Edits to a helical minibinder against profilin

A methionine on a strand of profilin, an actin-binding protein, lies at the heart of the site, between a helix bearing a phenylalanine and several lysines. The binder has 64 residues and meets this surface with its second and third helices. All structures and outcomes here are computed predictions, and none has been measured.

Target sequence: MSWQGYVDEQLVGTGNITAAVIIGAADGSTWATSKNWTLKGGEGAGIVALYKNPADSFAKGITAGGVKYMAIKADDRSIYGKKGATGIVVVKTTQCIIIGYYDETKQPGNAAVVCEKLGDYLIENGY

Starting binder: QSREMTKLARRYIRELFAEFGNPKAEEEFKPFLEDETKDIETEEELKAKIAEFREILKDYLKHQ

Predicted structure:
């Protein structure tokens, strides 16, 4: 399955994610993005930088799509952010970072499960 | 932001974390909340922002 296939089918196509991006873990470059949402310049690199000390996320927030989210979880693998009823799920694998945006029509826990499952699959396959 | 609004925002942030009895969370989140409230011009806007943070913190602290 292509990187765009993961975004379109395994993330957005589940009905649990409104929009998604996969970026490279080394530099934050976009590997695939859903058509209705994209990272603004520098945000990918900013997300990569958070993983140097994930706990900094609580003080700094996570900025994606021009929105700054309040961190509610931050460890070496997963960073979750909220803004009102919307949020993001950020999951780091060996080679990439999954970023799932969910709007107010989605369940945050279901969005997290979808992103974490893809993260598990990618790690198992060496990504 | 006026000096008075800055003092009010800091007081509301302190009182918010006092509701939860969690000084560690207050220390951790203080820079974020101060940044999110720094451009607020009215007490009404500030109260609404604090209410939003309260709801997010409820969920966060429930799952610690």
């Amino acid at each position: 399955m292509s990187w765009q296939g993961y975004v379109d089918e395994q993330l957005v196509g589940t009905g649990n994610i409104t929009a998604a991006v996969i970026i490279g873990a080394a530099d934050g470059s976009t590997w695939a993005t859903s058509k209705n949402w994209t990272l603004k310049g520098g945000e990918g690199a900013g997300i990569v930088a958070l993983y140097k000390n994930p706990a900094d996320s609580f003080a700094k927030g996570i900025t994606a799509g021009g929105v700054k989210y309040m961190a509610i979880k931050a460890d070496d693998r997963s960073i979750y952010g909220k803004k009102g009823a919307t949020g993001i799920v950020v999951v780091k694998t060996t080679q990439c970072i999954i970023i799932g945006y969910y709007d107010e029509t989605k369940q945050p826990g279901n969005a997290a499960v979808v992103c974490e499952k893809l993260g598990d699959y990618l790690i198992e396959n060496g990504y | 932001q006026s000096r008075e609004m800055t003092k009010l925002a800091r007081r509301y942030i302190r009182e918010l974390f006092a509701e939860f009895g969690n000084p560690k969370a207050e220390e951790e989140f203080k820079p974020f909340l101060e940044d999110e409230t720094k451009d607020i011009e009215t007490e009404e806007e500030l109260k609404a922002k604090i209410a939003e943070f309260r709801e997010i913190l409820k969920d966060y602290l429930k799952h610690q």

Edits always name binder residues, and each variant is made from the current lead, initially the starting design.

Variant 1. In p.Glu28Gln/p.Thr37Val, both in helix 2, the original glutamate rests on target Phe58, while the threonine has no steady contact. The variant scores far above the start and becomes the current lead. Gln28 still meets Phe58, and Val37 makes no lasting contact. Binder Phe32 loses a backbone hydrogen bond to target Ala59, and binder Tyr60 leaves Phe58. A neutral amide may suit the aromatic ring better than a carboxylate, though this pair does not separate the edits.

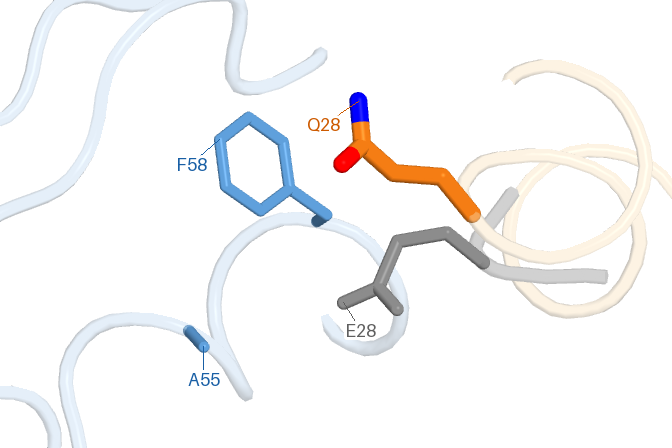
The p.Glu28Gln edit near target Ala55 and Phe58, with the old side chain gray, the new one orange and target residues blue. In every panel, a dashed line is a polar contact in that particular model; the discussion ignores those that don't recur across predictions.

Variant 2. The helix 2 pair p.Gln28Lys/p.Phe32Tyr alters the contact with target Phe58 and a ring lying against target Ala59, Gly61, Lys68, Tyr69 and Met70. It scores far below the current lead. No reliable pose emerges, and either the added charge or the hydroxyl could be responsible.

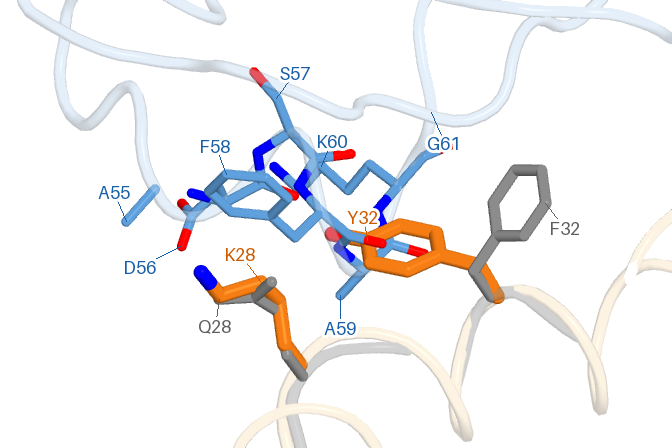
The p.Gln28Lys/p.Phe32Tyr edits laid onto the earlier pose, near target Phe58, Ala59 and Gly61.

Variant 3. With p.Gln28Glu, the glutamine on target Phe58 reverts while binder Val37 stays. The result falls far below the current lead, without a dependable pose. This isolates a preference for the amide when Val37 is present, perhaps because a carboxylate is costly to shield from water.

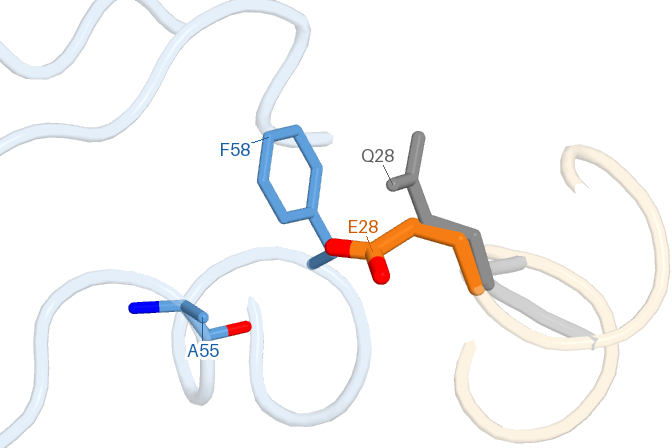
The p.Gln28Glu edit laid onto the earlier pose, near target Ala55 and Phe58.

Variant 4. In helix 2, p.Phe32Leu/p.Glu36Gln replaces the ring spanning target Ala59 to Met70 and a glutamate salt-bridged to target Lys68. This scores below the current lead. The binder docks differently, with Leu32 on target Ile72, Tyr80, Pro108 and Ala112. Gln36 touches target Gln107 and Pro108 and hydrogen-bonds to the Gly109 backbone. Losing ring and charge together may release the original register.

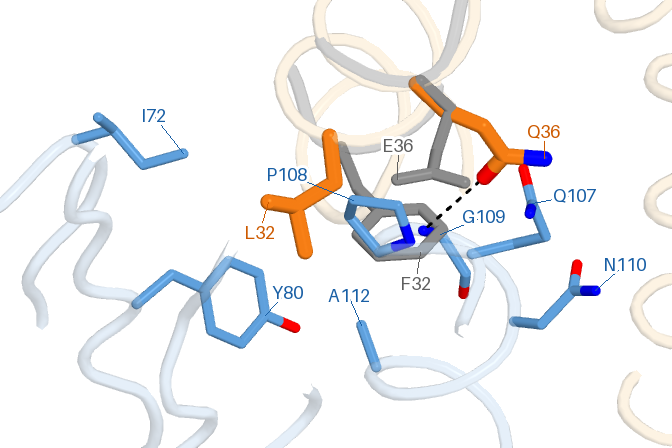
The p.Phe32Leu/p.Glu36Gln edits near target Ile72, Tyr80 and Pro108, with the old binder laid onto the new pose.

Variant 5. The edits p.Lys49Arg/p.Phe53Tyr fall in helix 3, where the lysine lies near the like charge of target Lys83 and the phenylalanine touches target Met70. The pair scores far below the current lead and yields no trustworthy pose. Arginine keeps the positive charge and tyrosine adds polarity near the methionine, but their effects cannot be separated.

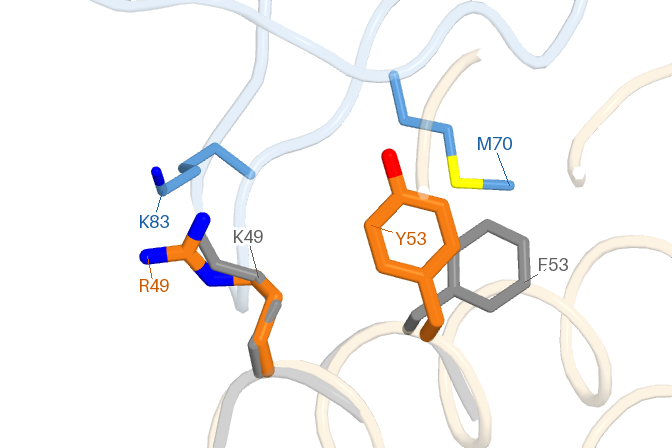
The p.Lys49Arg/p.Phe53Tyr edits laid onto the earlier pose, near target Met70 and Lys83.

Variant 6. Next, p.Gln28Val/p.Phe32Met exchanges the amide on target Phe58 and the ring beside target Gly61 and Met70. The variant lands far below the current lead, with its placement uncertain. Both replacements are hydrophobic, so nonpolar character alone appears insufficient for this pair of positions.

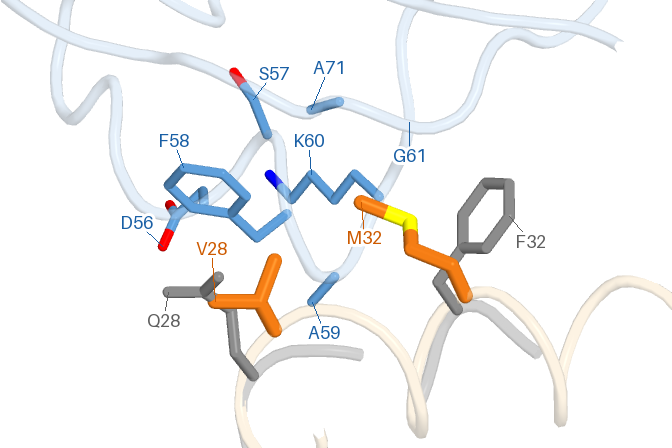
The p.Gln28Val/p.Phe32Met edits laid onto the earlier pose, near target Phe58, Ala59 and Gly61.

Variant 7. The edit p.Pro31Phe replaces a helix 2 proline that only grazes target Ala59. It scores far below the current lead. The pose shifts, putting Phe31 on target Ile72, Lys73 and Tyr80. Binder Gln28 leaves target Phe58, binder Glu36 no longer packs against target Lys68, and binder Lys49 moves away from target Lys83. The bulky ring seems to gain its contacts at the expense of established ones.

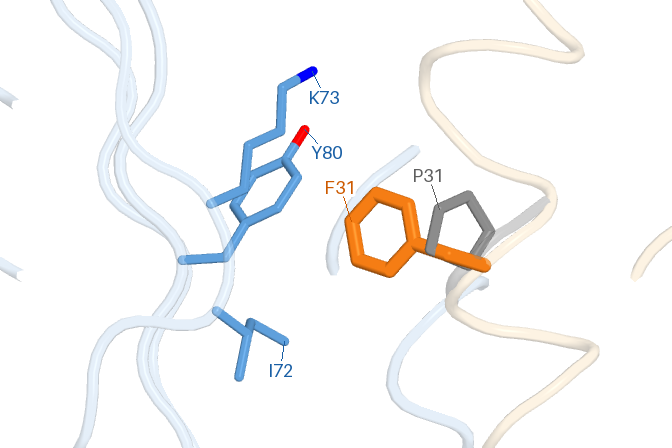
The p.Pro31Phe edit near target Ile72, Lys73 and Tyr80, with the old binder laid onto the new pose.

Variant 8. In p.Phe32Ile, a branched chain replaces the ring against target Ala59, Gly61, Lys68, Tyr69 and Met70. Isoleucine scores far below the current lead and gives no convincing pose. It probably cannot cover this surface as a flat ring does.

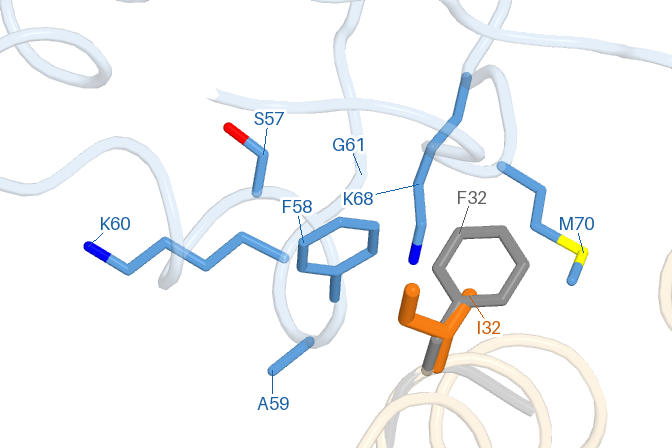
The p.Phe32Ile edit laid onto the earlier pose, near target Gly61, Lys68 and Met70.

Variant 9. The helix 3 isoleucine changed by p.Ile56Asn sits against target Met70 and Lys82. The outcome is far below the current lead. In a shifted pose, Asn56 keeps only Met70, and binder Glu52 stops packing against target Gly84. A short polar group is likely a poor match for the methionine and the lysine's hydrocarbon stem.

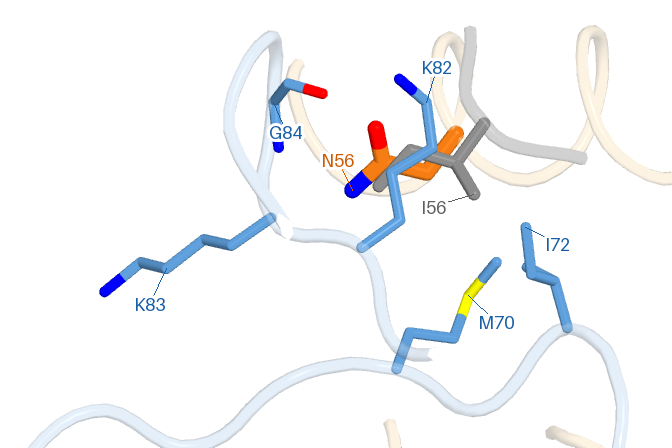
The p.Ile56Asn edit near target Met70, Ile72 and Lys82.

Variant 10. Here p.Phe32Leu alone replaces the ring beside target Gly61 and Met70, leaving binder Glu36 intact. It scores far below the current lead, and no pose is well supported. Leucine suits helices, which suggests that the missing ring matters more than helix propensity.

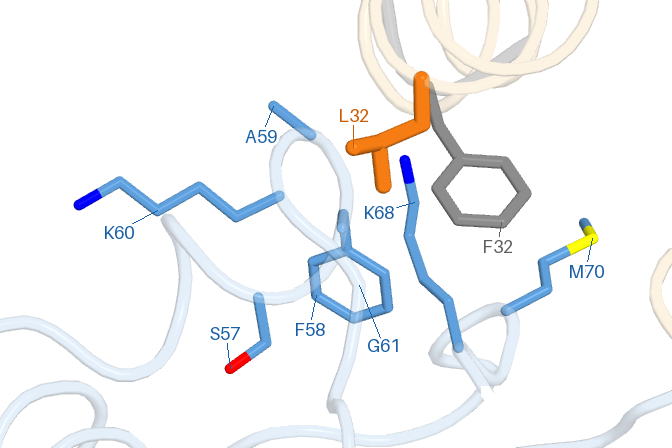
The p.Phe32Leu edit laid onto the earlier pose, near target Gly61, Lys68 and Met70.

Variant 11. With p.Gln28Met, the helix 2 amide on target Phe58 becomes a nonpolar chain of similar length. Methionine comes in far below the current lead, with no secure placement. Since glutamate also fares poorly, the position seems to favor a group both polar and uncharged.

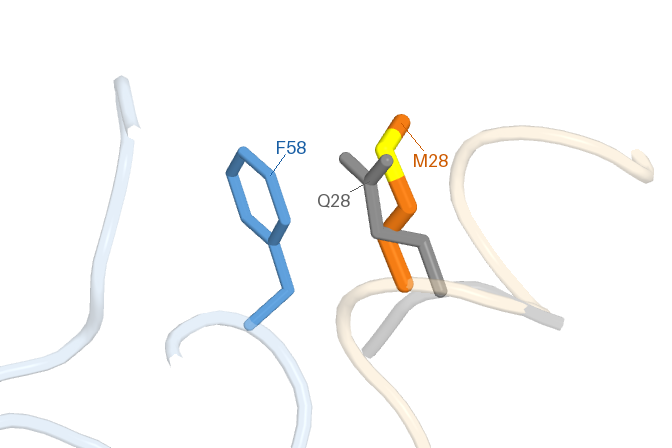
The p.Gln28Met edit laid onto the earlier pose, near target Phe58.

Variant 12. The edit p.Lys49Glu reverses the helix 3 charge near target Lys83. The variant scores far below the current lead and lacks a reliable pose. Opposite charges would be expected to attract, so the contacts do not explain this result.

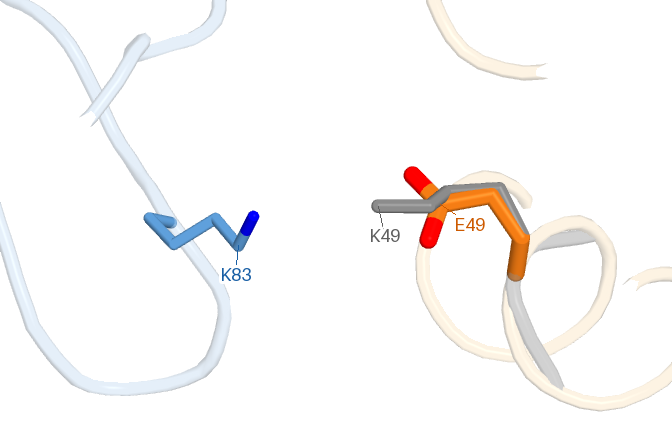
The p.Lys49Glu edit laid onto the earlier pose, near target Lys83.

Variant 13. In p.Phe32Tyr/p.Glu52Val, the ring beside target Gly61 changes along with a helix 3 glutamate that touches target Gly84 and hydrogen-bonds to its backbone. Together they score far below the current lead, leaving the pose unresolved. Valine cannot make that side-chain bond and the hydroxyl may crowd the site, but neither edit is isolated.

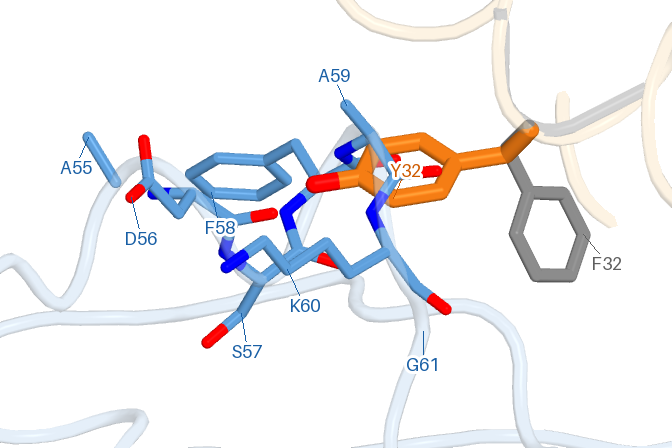
The p.Phe32Tyr edit laid onto the earlier pose, near target Phe58, Ala59 and Gly61.

Variant 14. The single edit p.Glu52Tyr replaces the glutamate bonded to the loop at target Gly84. Tyrosine scores far below the current lead. Yet it keeps the packing and hydrogen bond, while binder Gln28 and Phe32 gain backbone bonds to target Ala59. The contacts do not account for the drop, although losing a negative charge near target Lys82 and Lys83 may contribute.

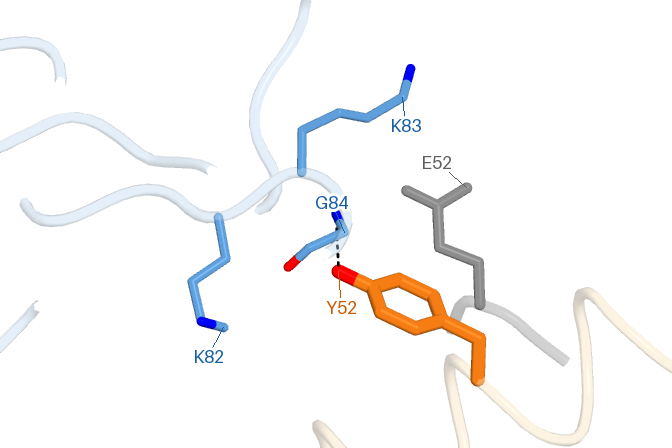
The p.Glu52Tyr edit near target Lys82, Lys83 and Gly84.

Variant 15. With p.Phe32Lys, a flexible cation replaces the ring against target Ala59, Gly61, Lys68, Tyr69 and Met70. This scores far below the current lead, with no credible pose. Lysine presumably loses the flat packing and may also repel Lys68.

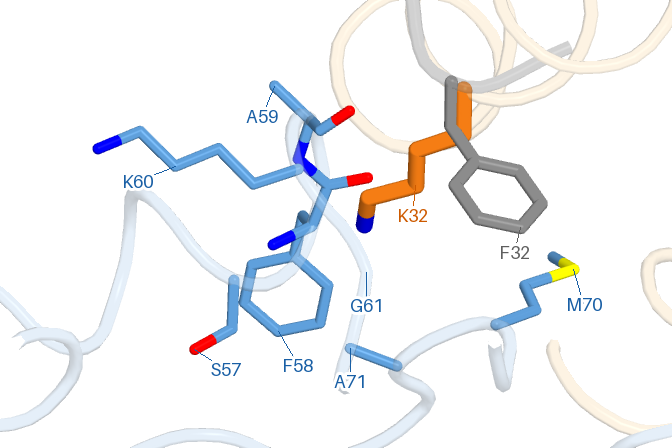
The p.Phe32Lys edit laid onto the earlier pose, near target Ala59, Gly61 and Met70.

Variant 16. The pair p.Phe32Gly/p.Tyr60Asn removes the same helix 2 ring and a helix 3 tyrosine resting on target Ile72. It falls far below the current lead. In the shifted pose, Gly32 merely brushes target Phe58 and Ala59, while Asn60 meets Phe58 and bonds to the Ile72 backbone. Binder Glu36 trades its salt bridge with target Lys68 for contact with target Met70, which binder Phe29 leaves, and binder Ile56 reaches Ile72. These new contacts apparently cannot replace the lost aromatic surface.

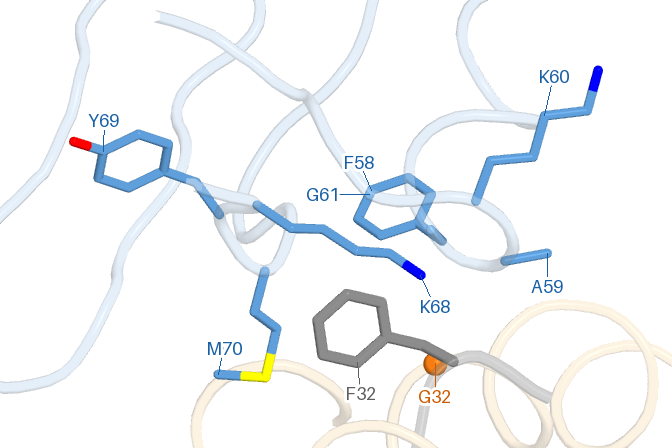
The p.Phe32Gly edit near target Phe58, Ala59, Lys68 and Met70.

Variant 17. In helix 2, p.Phe29Leu replaces a ring touching target Phe58 and Met70. The variant scores above the current lead and takes its place. Leu29 keeps both contacts, binder Leu33 reaches Met70, and binder Asp59 meets target Ile72 and Lys82. The smaller side chain may let both helices settle closer.

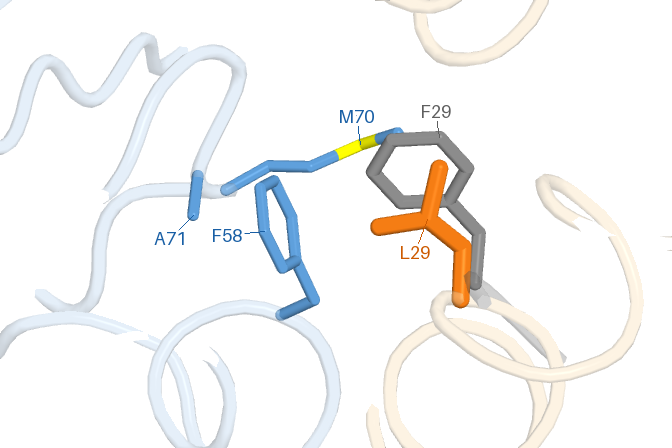
The p.Phe29Leu edit near target Phe58, Met70 and Ala71.

The best design overall carries p.Glu28Gln/p.Phe29Leu/p.Thr37Val. It scores far above the start, and its interface is predicted with confidence.

Final binder: QSREMTKLARRYIRELFAEFGNPKAEEQLKPFLEDEVKDIETEEELKAKIAEFREILKDYLKHQ

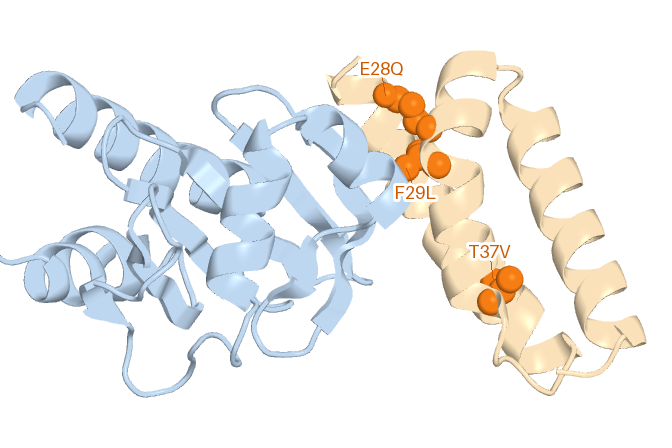
The final complex, with the target pale blue, the binder pale orange and side chains that differ from the start as orange spheres.

The predictions favor a hydrophobic cover over target Met70, supplied by binder Leu29, Phe32, Leu33, Ile56 and Leu57. Position 32 favors phenylalanine, as every variant replacing it scores lower, whereas position 29 does better with leucine. Beside target Phe58, the neutral amide of binder Gln28 is preferred. Around this core, binder Asp35 and Glu36 pair with target Lys68, binder Asp59 pairs with target Lys82, and binder Glu52 bonds to the target Gly84 backbone. Binder Tyr60 and His63 cover target Ile72.

The predictions argue against glutamate or methionine at binder position 28, a bulky ring at 31, tyrosine at 52 and a short polar residue at 56. They also disfavor reversing the charge of binder Lys49, despite its proximity to target Lys83.